# Reading a minibinder's interface with a DUF3303 protein

The surface covered in this study was a largely helical face of a DUF3303 domain-containing protein from Chloroflexota, together with neighbouring strands and loops. It mixed nonpolar patches with charged side chains. The binder was an 85-residue miniprotein that approached it with two helices. All structures and binding outcomes here came from computation, and none was measured.

Target sequence: MSKFLFLWESVPGYTPADPNERAALLGKLMEMTKKALDEGQITDWGLFAGGGAGYGIGEGTESDALRGAMQFAPYIKFTVHPVLSLKEVGEVMKSMAG

Starting binder: SELLSDAEFEQYMRVLMRVIADFFAAFGPDDEENLRFAVAFVIMLLAWAREPLSRAQAREIVDRVERDFPSLSREQIEQLRRAAR

Modelled complex:
Amino acid sequence: MSKFLFLWESVPGYTPADPNERAALLGKLMEMTKKALDEGQITDWGLFAGGGAGYGIGEGTESDALRGAMQFAPYIKFTVHPVLSLKEVGEVMKSMAG
Amino acid sequence: SELLSDAEFEQYMRVLMRVIADFFAAFGPDDEENLRFAVAFVIMLLAWAREPLSRAQAREIVDRVERDFPSLSREQIEQLRRAAR
């Protein structure tokens, strides 16, 4: 059970050229994101102020993280980082002082 | 690509307002998280997706969002107006 930081960004090659299709797709992706938040698959989501990219926070296994990211393929590319808490970092530092 | 004609813009507006309305029907229009999602969606379209909109068309979108979704705060509408410039 790990915490993951998801860095997401739109993939230009898969963005529809038609403005109506683009708006509908983005709406669907936003709906999927909100559902993931409501169901607890992610606990936080944000859009970077520059647009076109953002983040999400979730907990689970590496397989859960992959499965979650794949729901948005091919429209959204993810970079995924496992994350240590401050407590976990402290435990590592304490073990090194030993 | 050239700016949307009046007819194309009218259709685009209908699609956009329906997407936002459906989102709020599914999740609720008075929840702050849901309001932030709707704002993010509109910002992504106006600023990042480079929709082929004139400044007047982009402004009209924000005017319609403000009118149709009154739970959005003044700060959220200002954020949309910055994205529409």
């Amino acid at each position: 059970m790990s915490k993951f930081l998801f860095l997401w960004e739109s993939v230009p090659g898969y963005t529809p050229a038609d403005p109506n299709e683009r708006a509908a797709l983005l709406g669907k992706l936003m709906e999927m994101t909100k559902k993931a938040l409501d169901e607890g698959q992610i606990t936080d989501w944000g859009l970077f102020a520059g647009g076109g990219a953002g983040y999400g926070i979730g907990e689970g296994t590496e397989s859960d993280a992959l499965r979650g990211a794949m729901q948005f393929a091919p429209y959204i590319k993810f970079t995924v980082h496992p994350v240590l808490s401050l407590k976990e970092v402290g435990e590592v530092m304490k073990s090194m002082a030993g | 690509s050239e700016l949307l004609s009046d007819a194309e813009f009218e259709q685009y507006m209908r699609v956009l307002m329906r997407v936002i309305a459906d989102f709020f029907a599914a999740f609720g229009p008075d929840d702050e998280e849901n309001l932030r999602f709707a704002v993010a969606f509109v910002i992504m379209l106006l600023a990042w997706a480079r929709e082929p909109l004139s400044r007047a068309q982009a402004r009209e979108i924000v005017d319609r969002v403000e009118r149709d979704f009154p739970s959005l705060s003044r700060e959220q509408i200002e954020q949309l107006r910055r994205a529409a410039r």

Each trial changed the incumbent, the best design so far, and was compared with it. Changes always refer to the binder, and the target's residues are labelled as such.

## Trial 1

V15I/D31N/L45K/E51G was predicted to weaken binding greatly, and no reliable complex emerged. L45 had rested against target A23 and L26, and E51 had formed a salt bridge with target R22. Putting a charge in that nonpolar patch or losing the bridge could have been costly, but neither was tested alone.

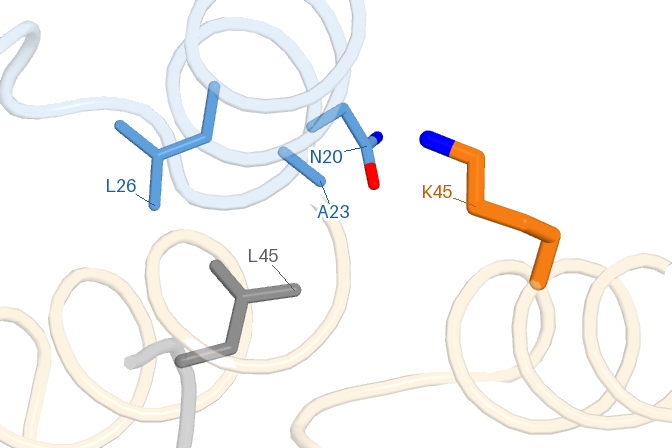
L45K near target N20, A23 and L26, overlaid on the earlier pose, with the old side chain gray, the new one orange and target residues blue. In every panel, a dashed line is a polar contact in that particular model; the text counts only contacts that most of the models share.

## Trial 2

F27I alone was expected to hurt badly. The ring, on the first helix, had lain against target E31 and K34, and without it the binder found no convincing placement. A flat ring probably covered the hydrocarbon stems of these charged residues better than branched isoleucine could.

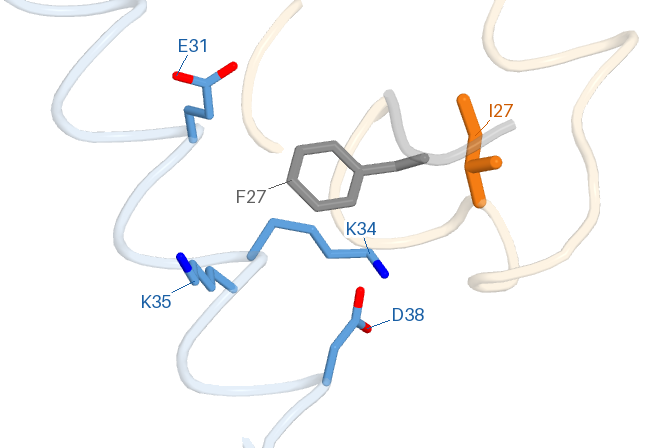
F27I overlaid on the earlier pose, beside target E31, K34, K35 and D38.

## Trial 3

V15Q/F27Y/F41M came out behind in the prediction. Q15 added a contact with target A23, but Y27 lost target E31, and M41 kept target M30 while losing L26 and G27. Thinner coverage of the target helix may have outweighed the gain.

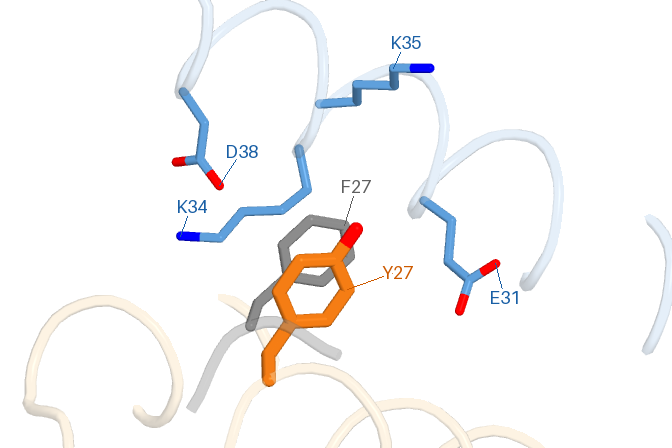
F27Y with target E31, K34, K35 and D38.

## Trial 4

L45V was predicted to boost binding substantially and became the incumbent. Leucine, on the second helix, had pressed against target A23 and L26, whereas valine only grazed L26. Binder P52 also left target P19. Lost contacts did not explain the gain, though a smaller side chain may have let the helix settle more comfortably.

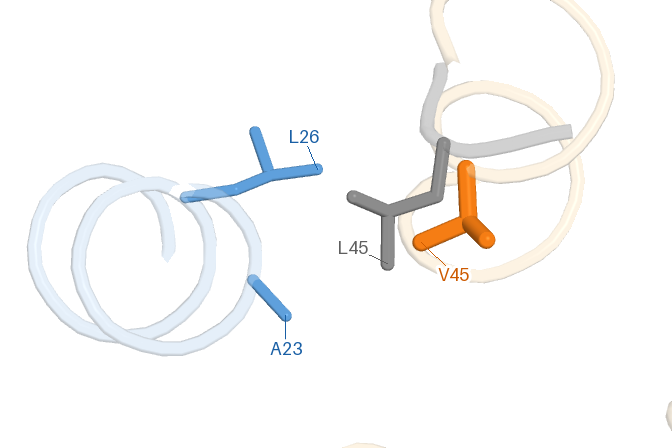
L45V with target A23 and L26.

## Trial 5

With F23W/N34Q/F37V, predicted affinity was much lower and the pose became uncertain. F23 had leaned on target K34, N34 had hydrogen-bonded to it, and F37 had covered target M30, T33, K34 and L37. All the changes disturbed one neighbourhood, so blame could not be divided.

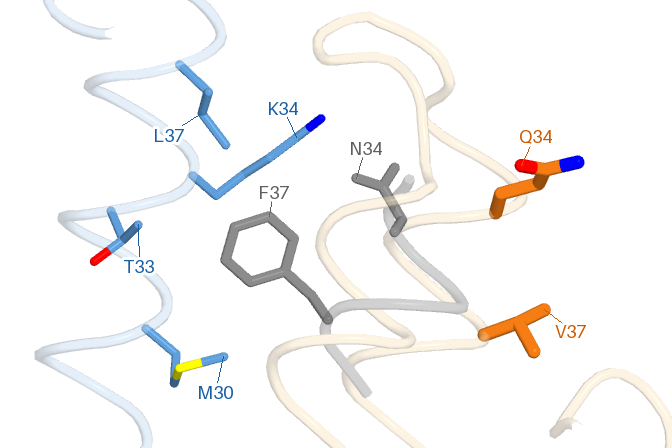
F37V and N34Q overlaid on the earlier pose, near target M30, T33, K34 and L37.

## Trial 6

Y12L/F27H/E51D fell far behind in the prediction, with no dependable complex. Y12 and E51 had both touched target P19, while F27 had spanned target E31, K34 and K35. Histidine kept a ring but made it smaller and more polar, one possible cause.

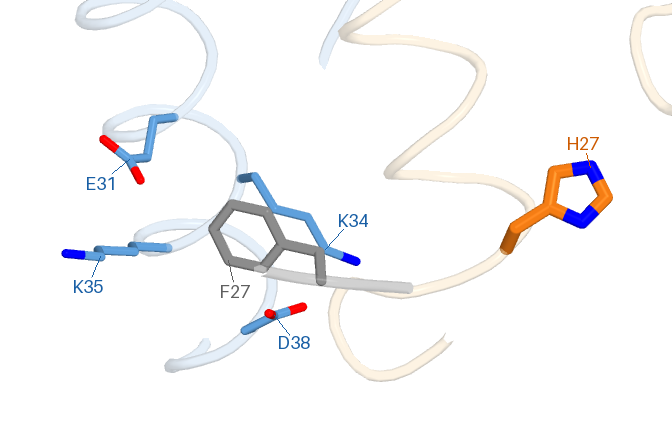
F27H overlaid on the earlier pose, beside target E31, K34, K35 and D38.

## Trial 7

F23N was predicted to diminish binding sharply. Replacing the ring that lay against target K34 with a small amide was enough to leave the pose unresolved. Nonpolar bulk here probably supported the interface, the packing between the binder's helices, or both.

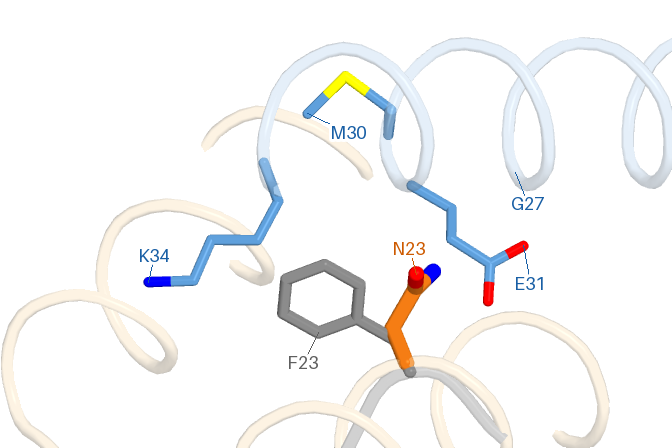
F23N overlaid on the earlier pose, near target G27, M30, E31 and K34.

## Trial 8

V15T/E33Q/R50K left predicted affinity about level, and the incumbent stayed. T15 added a hydrogen bond to target N20. Q33 traded a salt bridge with target K34 for a hydrogen bond and removed a negative charge near target D38, while K50 gave up the arginine's faint contacts. Gains and losses may have cancelled.

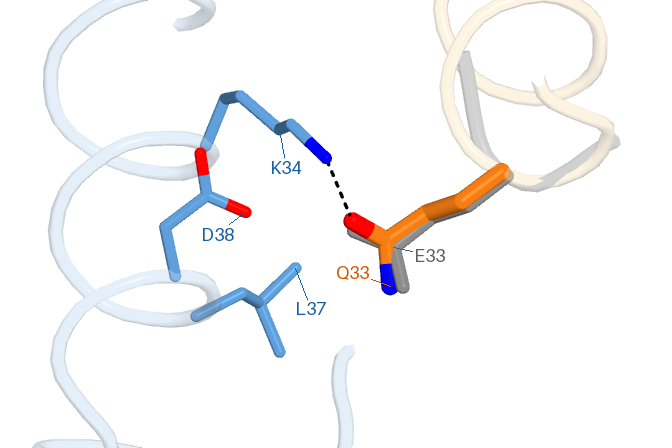
E33Q with target K34, L37 and D38.

## Trial 9

F27L/N34R/M44Q was expected to hurt severely and gave no trustworthy pose. It removed the F27 ring, placed a positive charge where N34 had bonded to target K34, and made position 44 polar. M44 had nestled against target L26, M30 and L47, an oily patch probably ill suited to an amide.

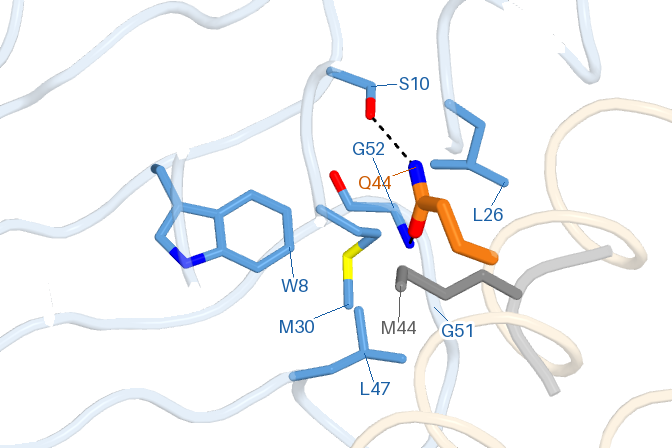
M44Q with target W8, S10, L26, M30, L47, G51 and G52.

## Trial 10

F37V by itself was predicted to weaken binding markedly. Valine touched target W45 but lost the ring's hold on target M30, T33, K34 and L37. New contacts from the first helix to target N20 and A23 did not compensate. Valine was probably too short to fill this site.

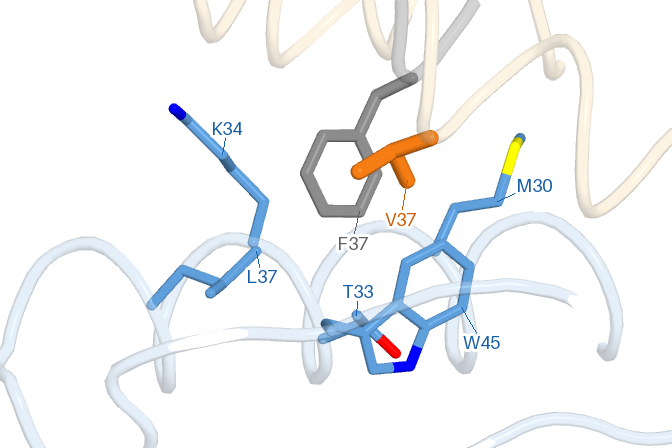
F37V with target M30, T33, K34, L37 and W45.

## Trial 11

Predicted affinity dropped steeply with F23K/E33Q/F41L/V45S, and no clear binding mode remained. K23 put a positive charge where a ring had met target K34, and L41 replaced the ring over target L26 and G27. Given trial 7, losing F23 might have been enough.

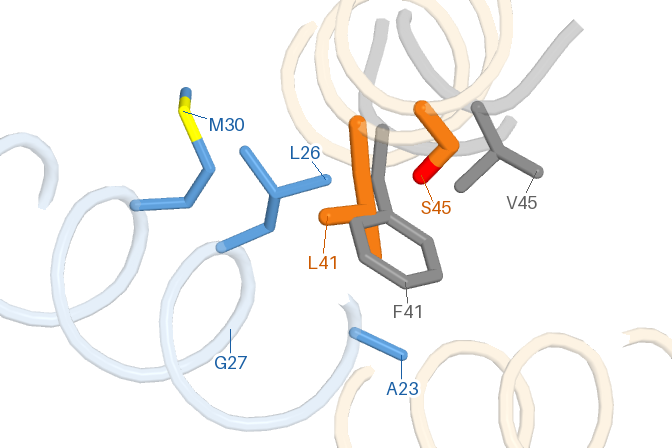
F41L and V45S with target A23, L26, G27 and M30.

## Trial 12

A40Q/I43F/M44E came out far behind in the prediction, without a credible pose. A40 had fitted against target W45, and I43 had brushed target L47. Enlarging both risked crowding, while E44 brought a charge to methionine's nonpolar patch.

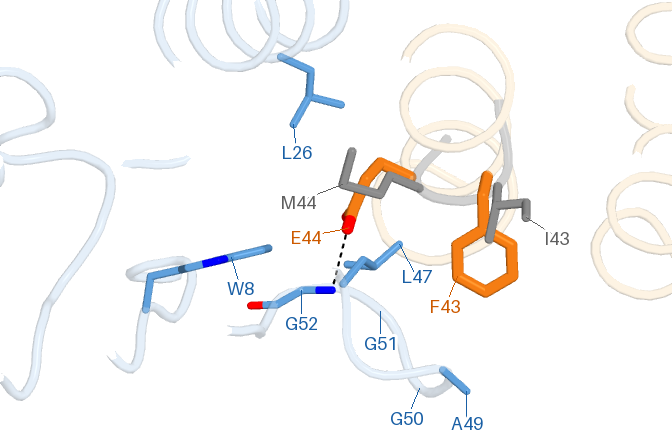
M44E and I43F with target W8, L26, L47, A49, G50, G51 and G52.

## Trial 13

E33Q/F37L/W48Q was predicted to strengthen binding and became the incumbent. Binder L37 reached target M30, K34 and W45, suggesting that leucine had the length valine lacked. Q33 hydrogen-bonded to target K34 and touched target L37. Q48 exchanged tryptophan's contacts with target L26, G51 and G52 for a hydrogen bond to target R22, and binder D31 gained a salt bridge with target K34. No single change could claim the credit.

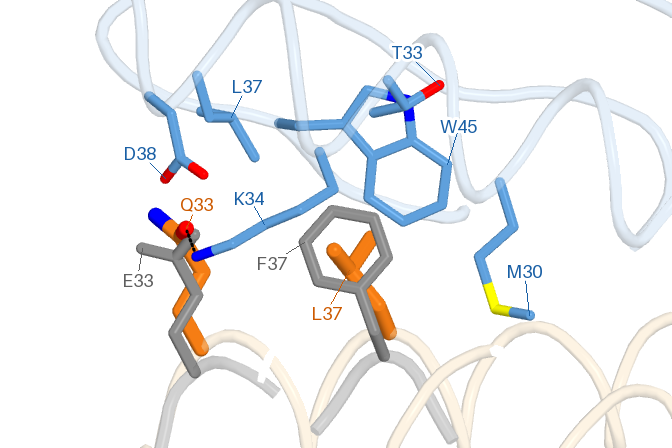
F37L and E33Q with target M30, T33, K34, L37, D38 and W45.

## Trial 14

V15I/F23L/L37I was predicted to diminish binding heavily, leaving the placement in doubt. Though chemically mild, it removed the F23 ring from target M30, E31 and K34 and gave position 37 a side chain that, like valine, branches near the backbone. Shape probably mattered as well as hydrophobicity.

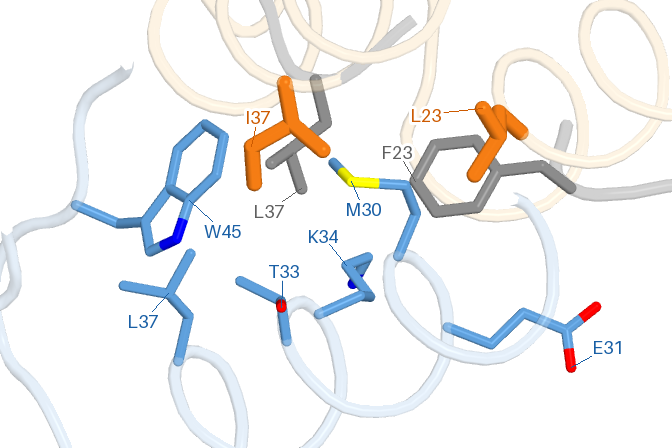
L37I and F23L with target M30, E31, T33, K34, L37 and W45.

## Trial 15

F9L/Y12F/N34T/Q48E made little difference to predicted binding and was not kept. Position 9 stayed clear of the target, and F12 still met target P19. E48 gained a salt bridge with target R22, but hydrogen bonds to target K34 were lost at both positions 33 and 34, perhaps offsetting it.

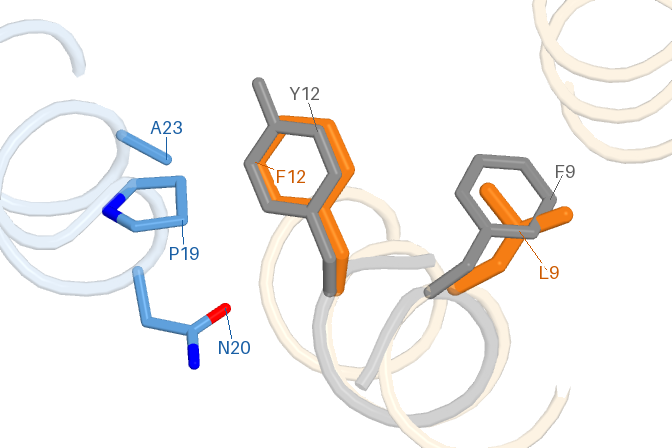
Y12F and F9L with target P19, N20 and A23.

## Trial 16

F27S/Q33Y/A40Y/F41Y was expected to hurt greatly and yielded no settled complex. Serine stripped away the ring over target E31, K34 and K35. Tyrosine also added bulk at position 40, against target W45 and L47, and a hydroxyl at position 41, beside target L26 and M30. Any of these could have contributed.

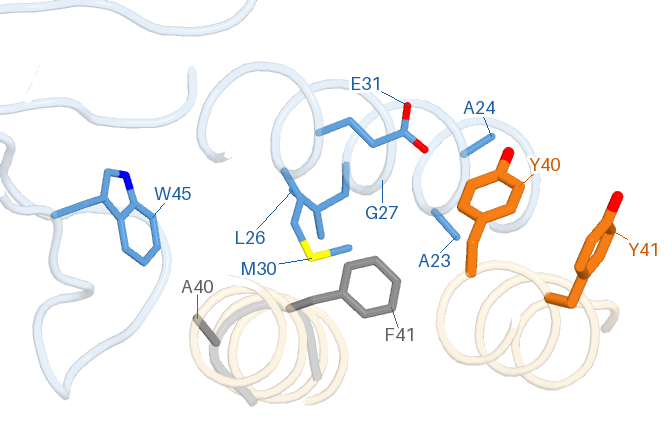
A40Y and F41Y overlaid on the earlier pose, near target A23, A24, L26, G27, M30, E31 and W45.

## Trial 17

For F23N/D31W/L37K/A38S, predicted affinity was far lower, with no reliable pose. F23N had already been damaging alone. In addition, W31 removed the salt bridge with target K34, and K37 introduced a charge where leucine had met target M30, K34 and W45.

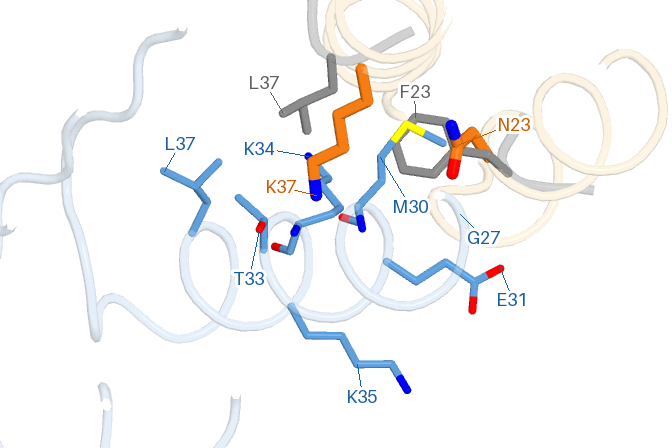
L37K and F23N overlaid on the earlier pose, near target G27, M30, E31, T33, K34, K35 and L37.

## Trial 18

Y12L/V15T/A26K/A49N came out ahead in the prediction and was kept. L12 still touched target P19 and gained a backbone hydrogen bond with target N20, to which T15 also bonded. Both alanines had lacked steady target contacts. K26 now formed a salt bridge with target E31, despite sitting near target K35, and N49 touched target P19 and hydrogen-bonded to R22. These polar additions at the rim plausibly outweighed the hydrogen bonds lost by Q48 and R50, though none was isolated.

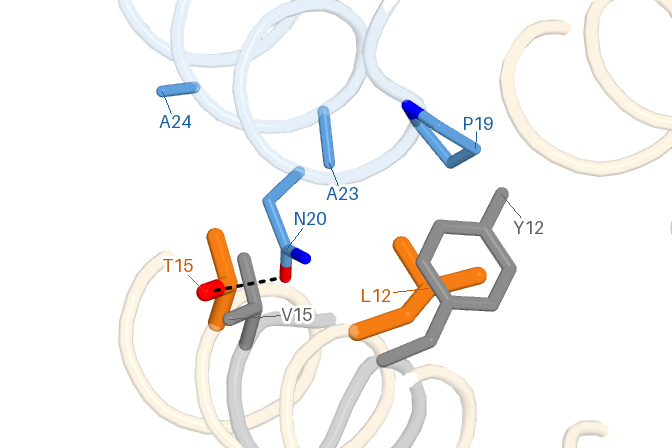
Y12L and V15T with target P19, N20, A23 and A24.

## The resulting design

The best design combined L45V, E33Q/F37L/W48Q and Y12L/V15T/A26K/A49N. It came out far ahead of the start in the prediction, with a confidently modelled interface.

Final binder: SELLSDAEFEQLMRTLMRVIADFFAKFGPDDEQNLRLAVAFVIMVLAQNREPLSRAQAREIVDRVERDFPSLSREQIEQLRRAAR

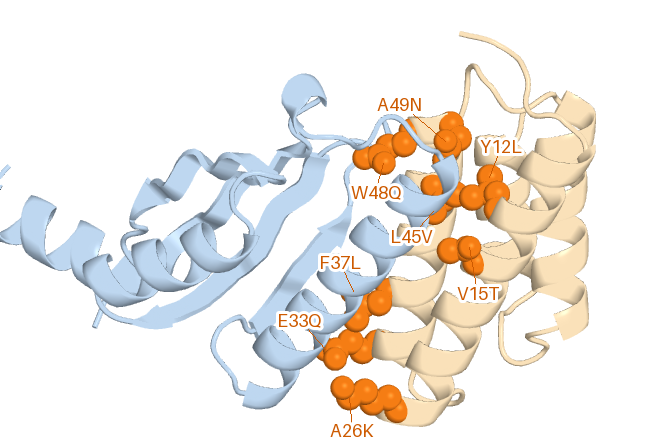
The whole final complex, with the target pale blue, the binder pale orange and side chains that differ from the start as orange spheres.

## What this target wants from a binder

The predictions favored phenylalanine at binder positions 23 and 27, covering target M30 and the stems of E31, K34 and K35. On the second helix, they favored leucine or phenylalanine at 37 and valine over leucine at 45. A40, F41 and M44 completed the nonpolar core against target L26, M30, W45 and L47, although these positions were only varied in combination.

Around that core, the favored designs carried polar partners: T15 for target N20, K26 for target E31, Q33 and N34 for target K34, and Q48 and N49 for target R22. This support also came from grouped changes or retained residues.

The clearest things to avoid were asparagine at 23, isoleucine at 27 and valine at 37, each predicted to be very damaging alone. With less certainty, the predictions also disfavored other replacements of F23 or F27, bulk at 40, and polar or charged side chains at 37, 44 and 45.